The surface that this minibinder covers on its target, a bacterial DUF4242 domain-containing protein, is a patch of mostly nonpolar loop and helix residues, bordered by glutamates and an asparagine. All structures and binding outcomes described here are computed predictions, not measurements.

The target has the sequence: MPKYLIEREIPGAGKLTAEELRGISQQSCSVLNRLGPGIQWIQSYVTGDKVYCVYIAPNEALIRQHAEEGGFPANRISEVTAVIDPATAG

The starting binder, of 79 residues, is: MRVELFKRGNIIRAEIYREGKVYIAEGVYRMENGKPALRDVRVRKVGSSYVSEEEERLAKSYIAFHYNLYRMYVAAANQ

Structure prediction before any mutation:
């Protein structure tokens, strides 16, 4: 099943509080529960003004549906073709 | 990029400044099944009669995102 990287431009993302991040996460999980087990949120990386999200889903359309239903910006959606780490060198 | 959120009665407005352009997204707050929802969102681009599908989608996502944060803020303040 394909993996996707989503880039979300969110001004001030790096200053979101733990409470705000919890609420955003709850909103995401609520949408995921409605969409079913075919879409899976793996993790997200929150930086100063951008959030990078990693999902497993059958297609880009379901990623966009999650974004639309949850109120999440999705500036770029890219299919992940490979994951590398130090073990890849070896 | 900057997003400013305004609330007047049931009207929610987001002014979105991105890449030298200004977008206005405006919607109506309504209670649905005991939960607040943002409805009838319309998007316009300042200085243009045309907004692309992508621009509209992004503007709608920004008003929705910031409205959801605002709601959490108000709920916390009322505890």
């Amino acid at each position: 099943m394909p993996k996707y990287l989503i880039e979300r431009e969110i001004p001030g993302a790096g200053k979101l509080t733990a409470e705000e991040l919890r609420g955003i996460s709850q909103q995401s999980c609520s949408v995921l529960n409605r969409l079913g087990p075919g879409i899976q949120w793996i993790q997200s990386y929150v930086t100063g003004d951008k959030v990078y999200c990693v999902y497993i889903a059958p297609n880009e359309a379901l990623i966009r549906q999650h974004a639309e239903e949850g109120g999440f910006p999705a500036n770029r959606i890219s299919e992940v073709t490979a994951v590398i780490d130090p073990a890849t060198a070896g | 990029m900057r997003v400013e959120l305004f609330k007047r009665g049931n009207i929610i407005r987001a002014e979105i400044y991105r890449e030298g352009k200004v977008y206005i997204a405006e919607g109506v707050y309504r209670m649905e099944n005991g939960k607040p929802a943002l409805r009838d969102v319309r998007v316009r681009k300042v200085g243009s009669s045309y907004v692309s599908e992508e621009e509209e989608r992004l503007a709608k996502s920004y008003i929705a995102f910031h409205y959801n944060l605002y709601r959490m803020y108000v709920a916390a303040a009322n505890q």

The binder's first helix supplies most of the interface. Its F65 lies against target I10, I24, F72 and P73, while its Y62 hydrogen-bonds to target N75 and the backbone of E9. Binder L58, S61, N68, L69 and M72 flank this pair, and R18, on the second strand, forms a salt bridge with target E9. Each mutant is made from, and compared with, the best design so far, called the incumbent.

Mutating H to Y at position 66 of the binder produces tighter predicted binding than the starting design. The histidine, on the interface helix, has no steady partner, whereas the tyrosine hydrogen-bonds to the backbone of target P11. Its longer reach may help, although the gain could also come from removing histidine. This mutant becomes the incumbent.

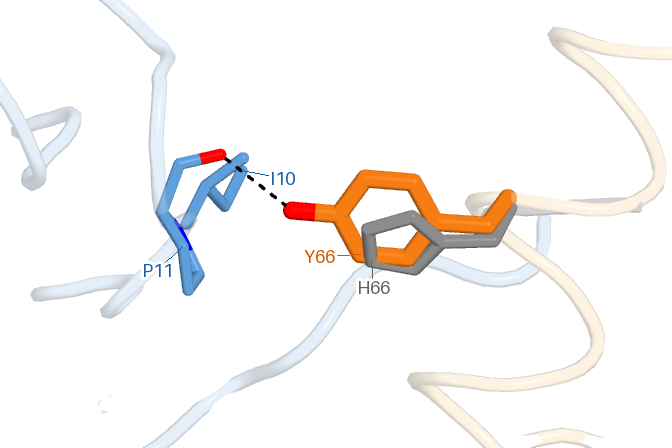
H to Y at binder position 66 beside target I10 and P11, with the old side chain gray, the new one orange and target residues blue. Only one of the repeated predictions is pictured each time, with dashes for its possible hydrogen bonds; only those that persist from model to model count as bonds in the text.

The mutant with E to T at position 26 brings neither gain nor loss in predicted binding. The site lies on the binder's third strand, where neither side chain keeps contact with the target, and the glutamate stays.

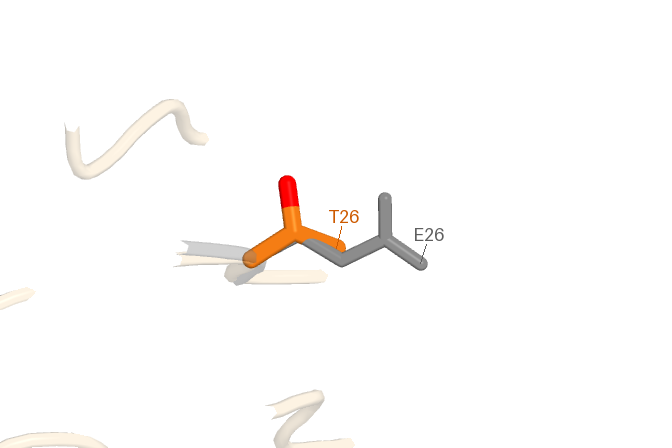
E to T at binder position 26, with no target residue near enough to draw.

With F to H at position 65, the design is predicted to be a far poorer binder than the incumbent. Phenylalanine sits among target I10, I24, F72 and P73, but the histidine mutant cannot be placed on the target with confidence. A smaller, polar ring is presumably ill suited to such nonpolar surroundings.

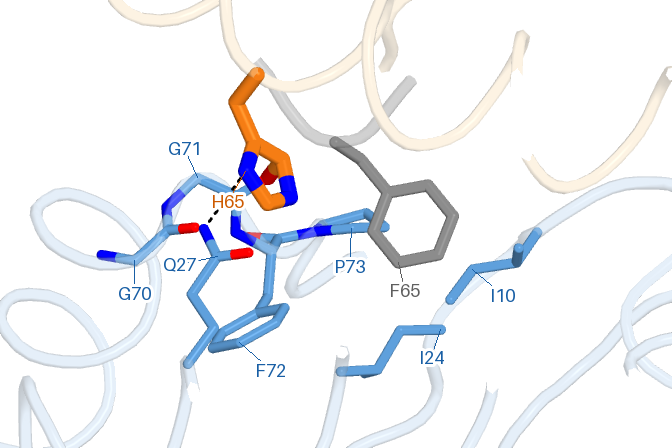
F to H at binder position 65, among target I10, I24, F72 and P73.

For S to L at position 61, predicted binding moves in no clear direction. Serine rests against target P73, and leucine extends from the helix to E68 and F72 as well. The wider contact brings no evident benefit, so the serine is retained.

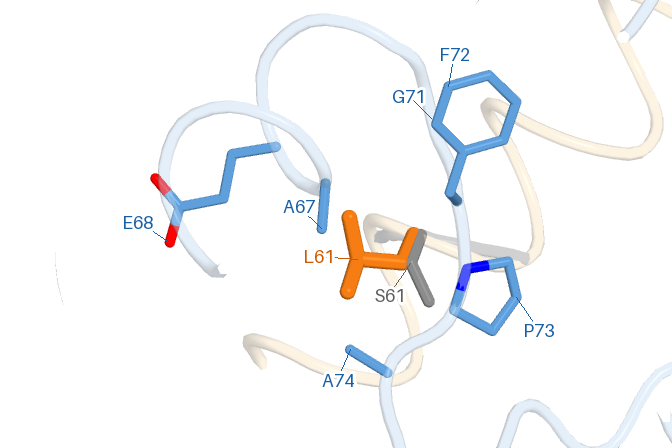
S to L at binder position 61, near target E68, F72 and P73.

The mutant carrying Y to F at position 17 is expected to bind about as well as the incumbent. Neither ring on this second-strand site engages the target, so the hydroxyl appears dispensable for binding. The incumbent is unchanged.

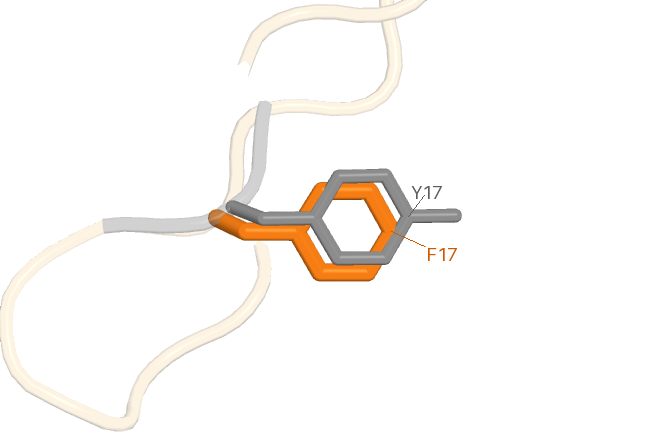
Y to F at binder position 17, with no target residue in drawing range.

Changing Y to W at position 73 produces modelled binding equivalent to the incumbent's. The tyrosine, late in the helix, makes no lasting target contact, while tryptophan lies against target E20 and hydrogen-bonds to it. A neutral donor may offer that carboxylate little more than water does, and the mutation is not kept.

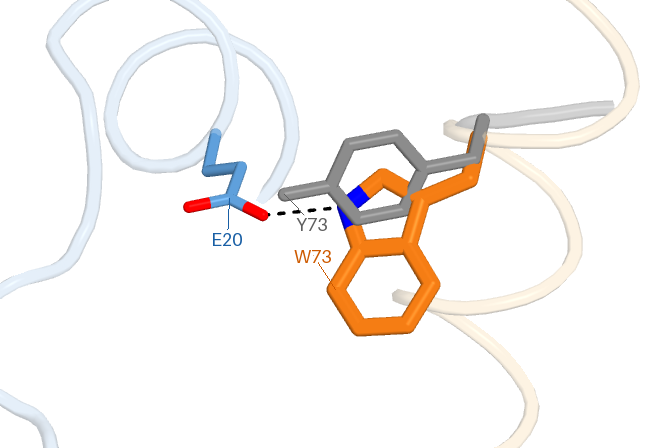
Y to W at binder position 73, beside target E20.

The mutant with L to Y at position 58 is dropped, as it is predicted to bind worse. Leucine packs against target N75, which tyrosine only grazes, suggesting that the ring fits this part of the helix face poorly. Binder R57 also ceases to lie near the like-charged target R64, but any relief from that does not make up the loss.

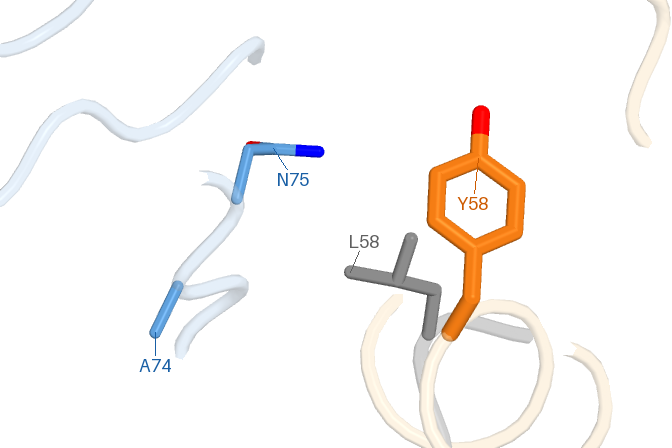
L to Y at binder position 58, near target A74 and N75.

With Y to K at position 66, the binder is predicted to be on par with the incumbent. The hydrogen bond to target P11 disappears, and lysine finds no stable partner. Binder L69 also loses target L16, while binder M72 trades target I24 for E20. The bond therefore seems inessential, and the earlier gain may owe something to the departure of histidine. Tyrosine remains in place.

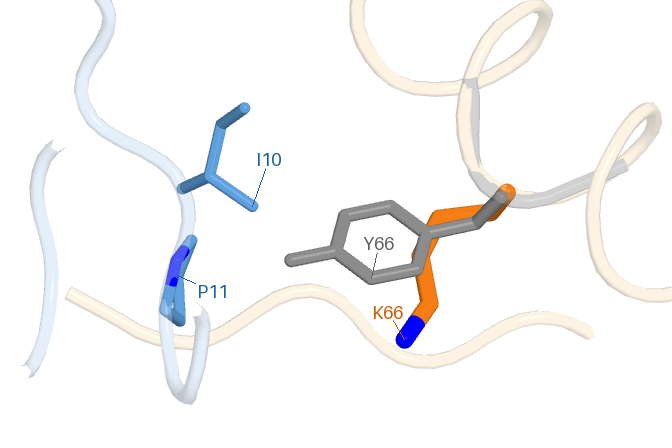
Y to K at binder position 66, beside target I10 and P11.

For F to I at position 65, the direction of predicted binding is steeply downward. Isoleucine still touches target I10 and P73 but no longer reaches I24 or F72. New contacts elsewhere, including a salt bridge from binder R57 to target E68, do not compensate. Taken with the histidine result, this implies that the site needs both the size and the nonpolar character of a phenyl ring.

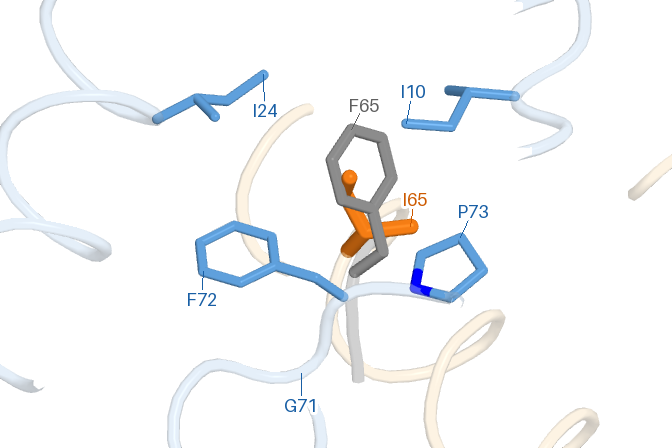
F to I at binder position 65, among target I10, I24, G71, F72 and P73.

The mutant carrying Y to M at position 62 is computed to bind far worse. Methionine preserves the contact with target P73 but gives up the packing against E9 and the hydrogen bonds to the E9 backbone and N75. A flexible thioether probably cannot replace a hydroxyl held on a rigid ring, even though binder M1 now touches target E9.

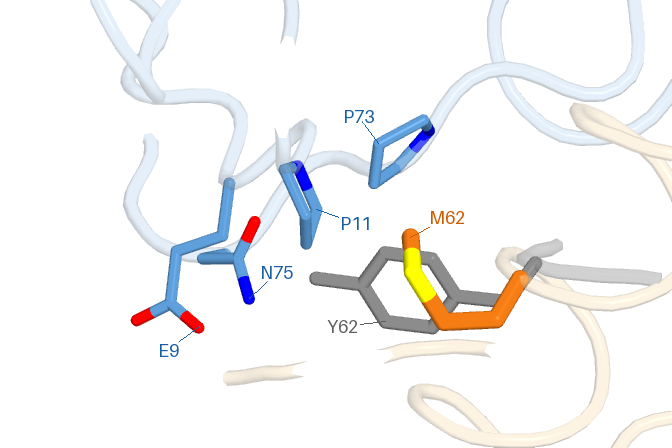
Y to M at binder position 62, near target E9, P11, P73 and N75.

Mutating Y to E at position 29 produces tighter predicted binding than the incumbent. Neither residue at this third-strand site has a steady contact with the target, so the contacts leave the gain unexplained. The mutation is carried forward alongside Y66.

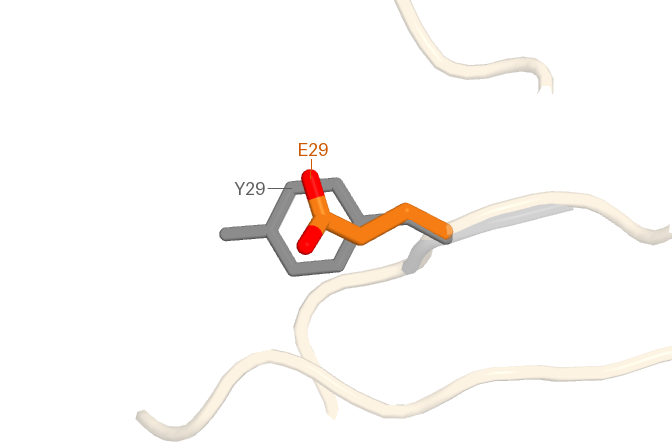
Y to E at binder position 29, with no target residue close enough to show.

The mutant with S to V at position 61 is set aside, with weaker predicted binding. Valine adds target F72 to the existing P73 contact, while binder N68 loses its hydrogen bond to the backbone of target G70. Since the larger leucine is tolerated in the preceding incumbent, bulk alone is an unlikely cause. Valine's branching next to the backbone, generally unfavorable in a helix, is more plausible.

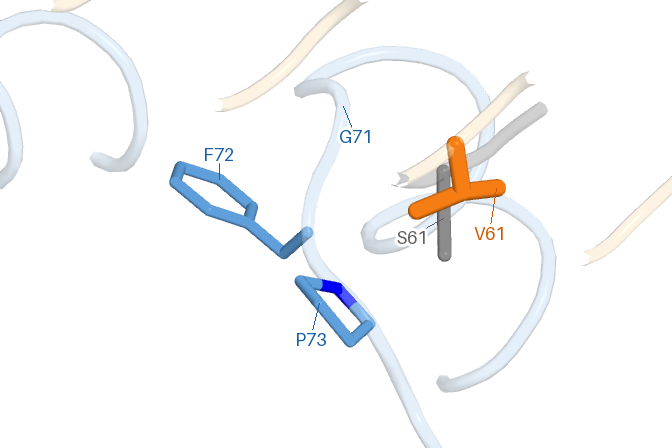
S to V at binder position 61, near target G71, F72 and P73.

With L to H at position 58, the design is expected to be a poorer binder than the incumbent. Histidine only brushes target A74 and N75, in place of leucine's packing against N75. As with tyrosine, a flat ring with a polar group seems to fit less well than an aliphatic chain.

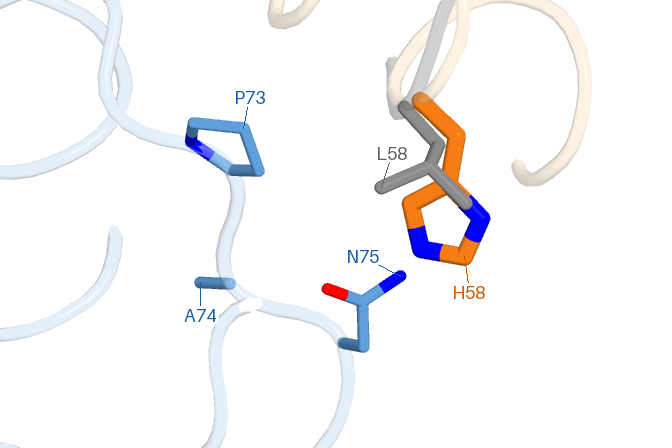
L to H at binder position 58, near target P73, A74 and N75.

For Y to R at position 73, predicted binding moves upward. Where tyrosine has no steady contact, arginine lies along target E20 and forms a salt bridge with it. Tryptophan reaches the same glutamate without benefit, which points to charge as the useful feature. The gain comes despite the loss of binder N68's bond to target G70 and binder L69's contact with target I24, and this mutant becomes the incumbent.

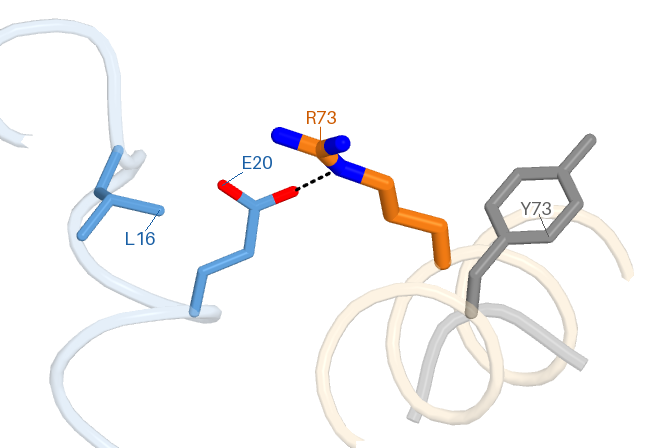
Y to R at binder position 73, beside target L16 and E20.

The mutant carrying L to V at position 69 is modelled to bind about as well as the incumbent. The shorter side chain keeps target L16 but loses E20, which binder M72 now touches. This part of the helix appears forgiving, perhaps because neighbors share the packing, and leucine is retained.

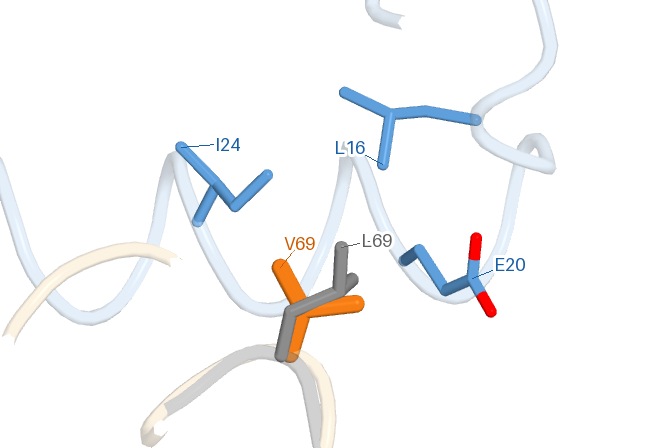
L to V at binder position 69, near target L16, E20 and I24.

Changing Y to R at position 62 produces far looser predicted binding. Tyrosine packs against target E9 and P73 and hydrogen-bonds to the E9 backbone and N75, whereas no reliable bound arrangement emerges with arginine. A positive charge, even with a glutamate nearby, is apparently no substitute for the ring and its hydroxyl.

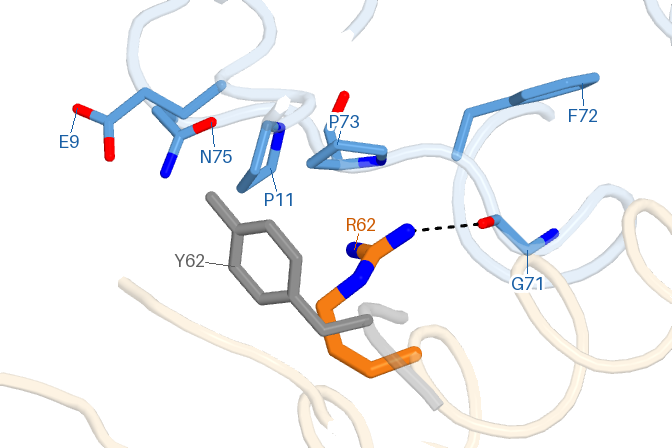
Y to R at binder position 62, near target E9, P11, P73 and N75.

The best design of the series combines H to Y at position 66, Y to E at position 29 and Y to R at position 73. It is predicted to bind far better than the start, through a confidently modelled interface.

Its sequence is: MRVELFKRGNIIRAEIYREGKVYIAEGVERMENGKPALRDVRVRKVGSSYVSEEEERLAKSYIAFYYNLYRMRVAAANQ

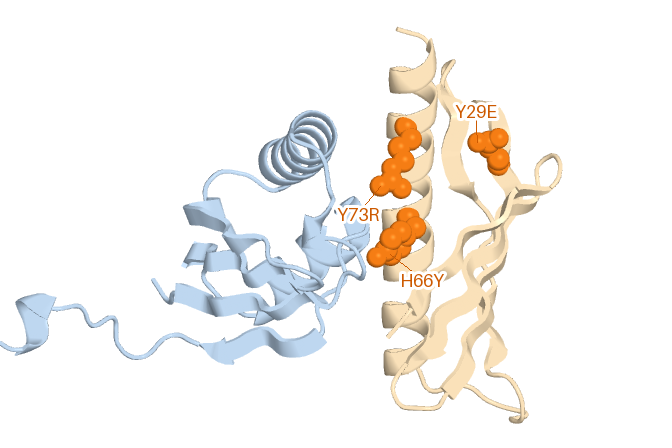
The final complex, with the target pale blue, the binder pale orange and the mutated binder side chains E29, Y66 and R73 as orange spheres.

For this target, the predictions favor a binder helix anchored by two aromatic residues. Position 65 calls for phenylalanine, spanning target I10, I24, F72 and P73, and position 62 for tyrosine, which combines packing with hydrogen bonds to target N75 and the E9 backbone. Around these anchors they favor an aliphatic leucine at 58, serine or leucine at 61, and a positively charged arginine at 73 opposite target E20. Tyrosine and lysine serve comparably at 66, as do leucine and valine at 69, and glutamate at 29 helps for reasons the contacts do not reveal.

The substitutions to avoid, on these predictions, are tyrosine or histidine at 58, valine at 61 and, above all, a smaller or more polar residue at 65 or the loss of the phenol at 62. Added contact alone does not ensure better predicted binding, which appears to depend on matching each side chain's shape and charge to the part of the target it faces.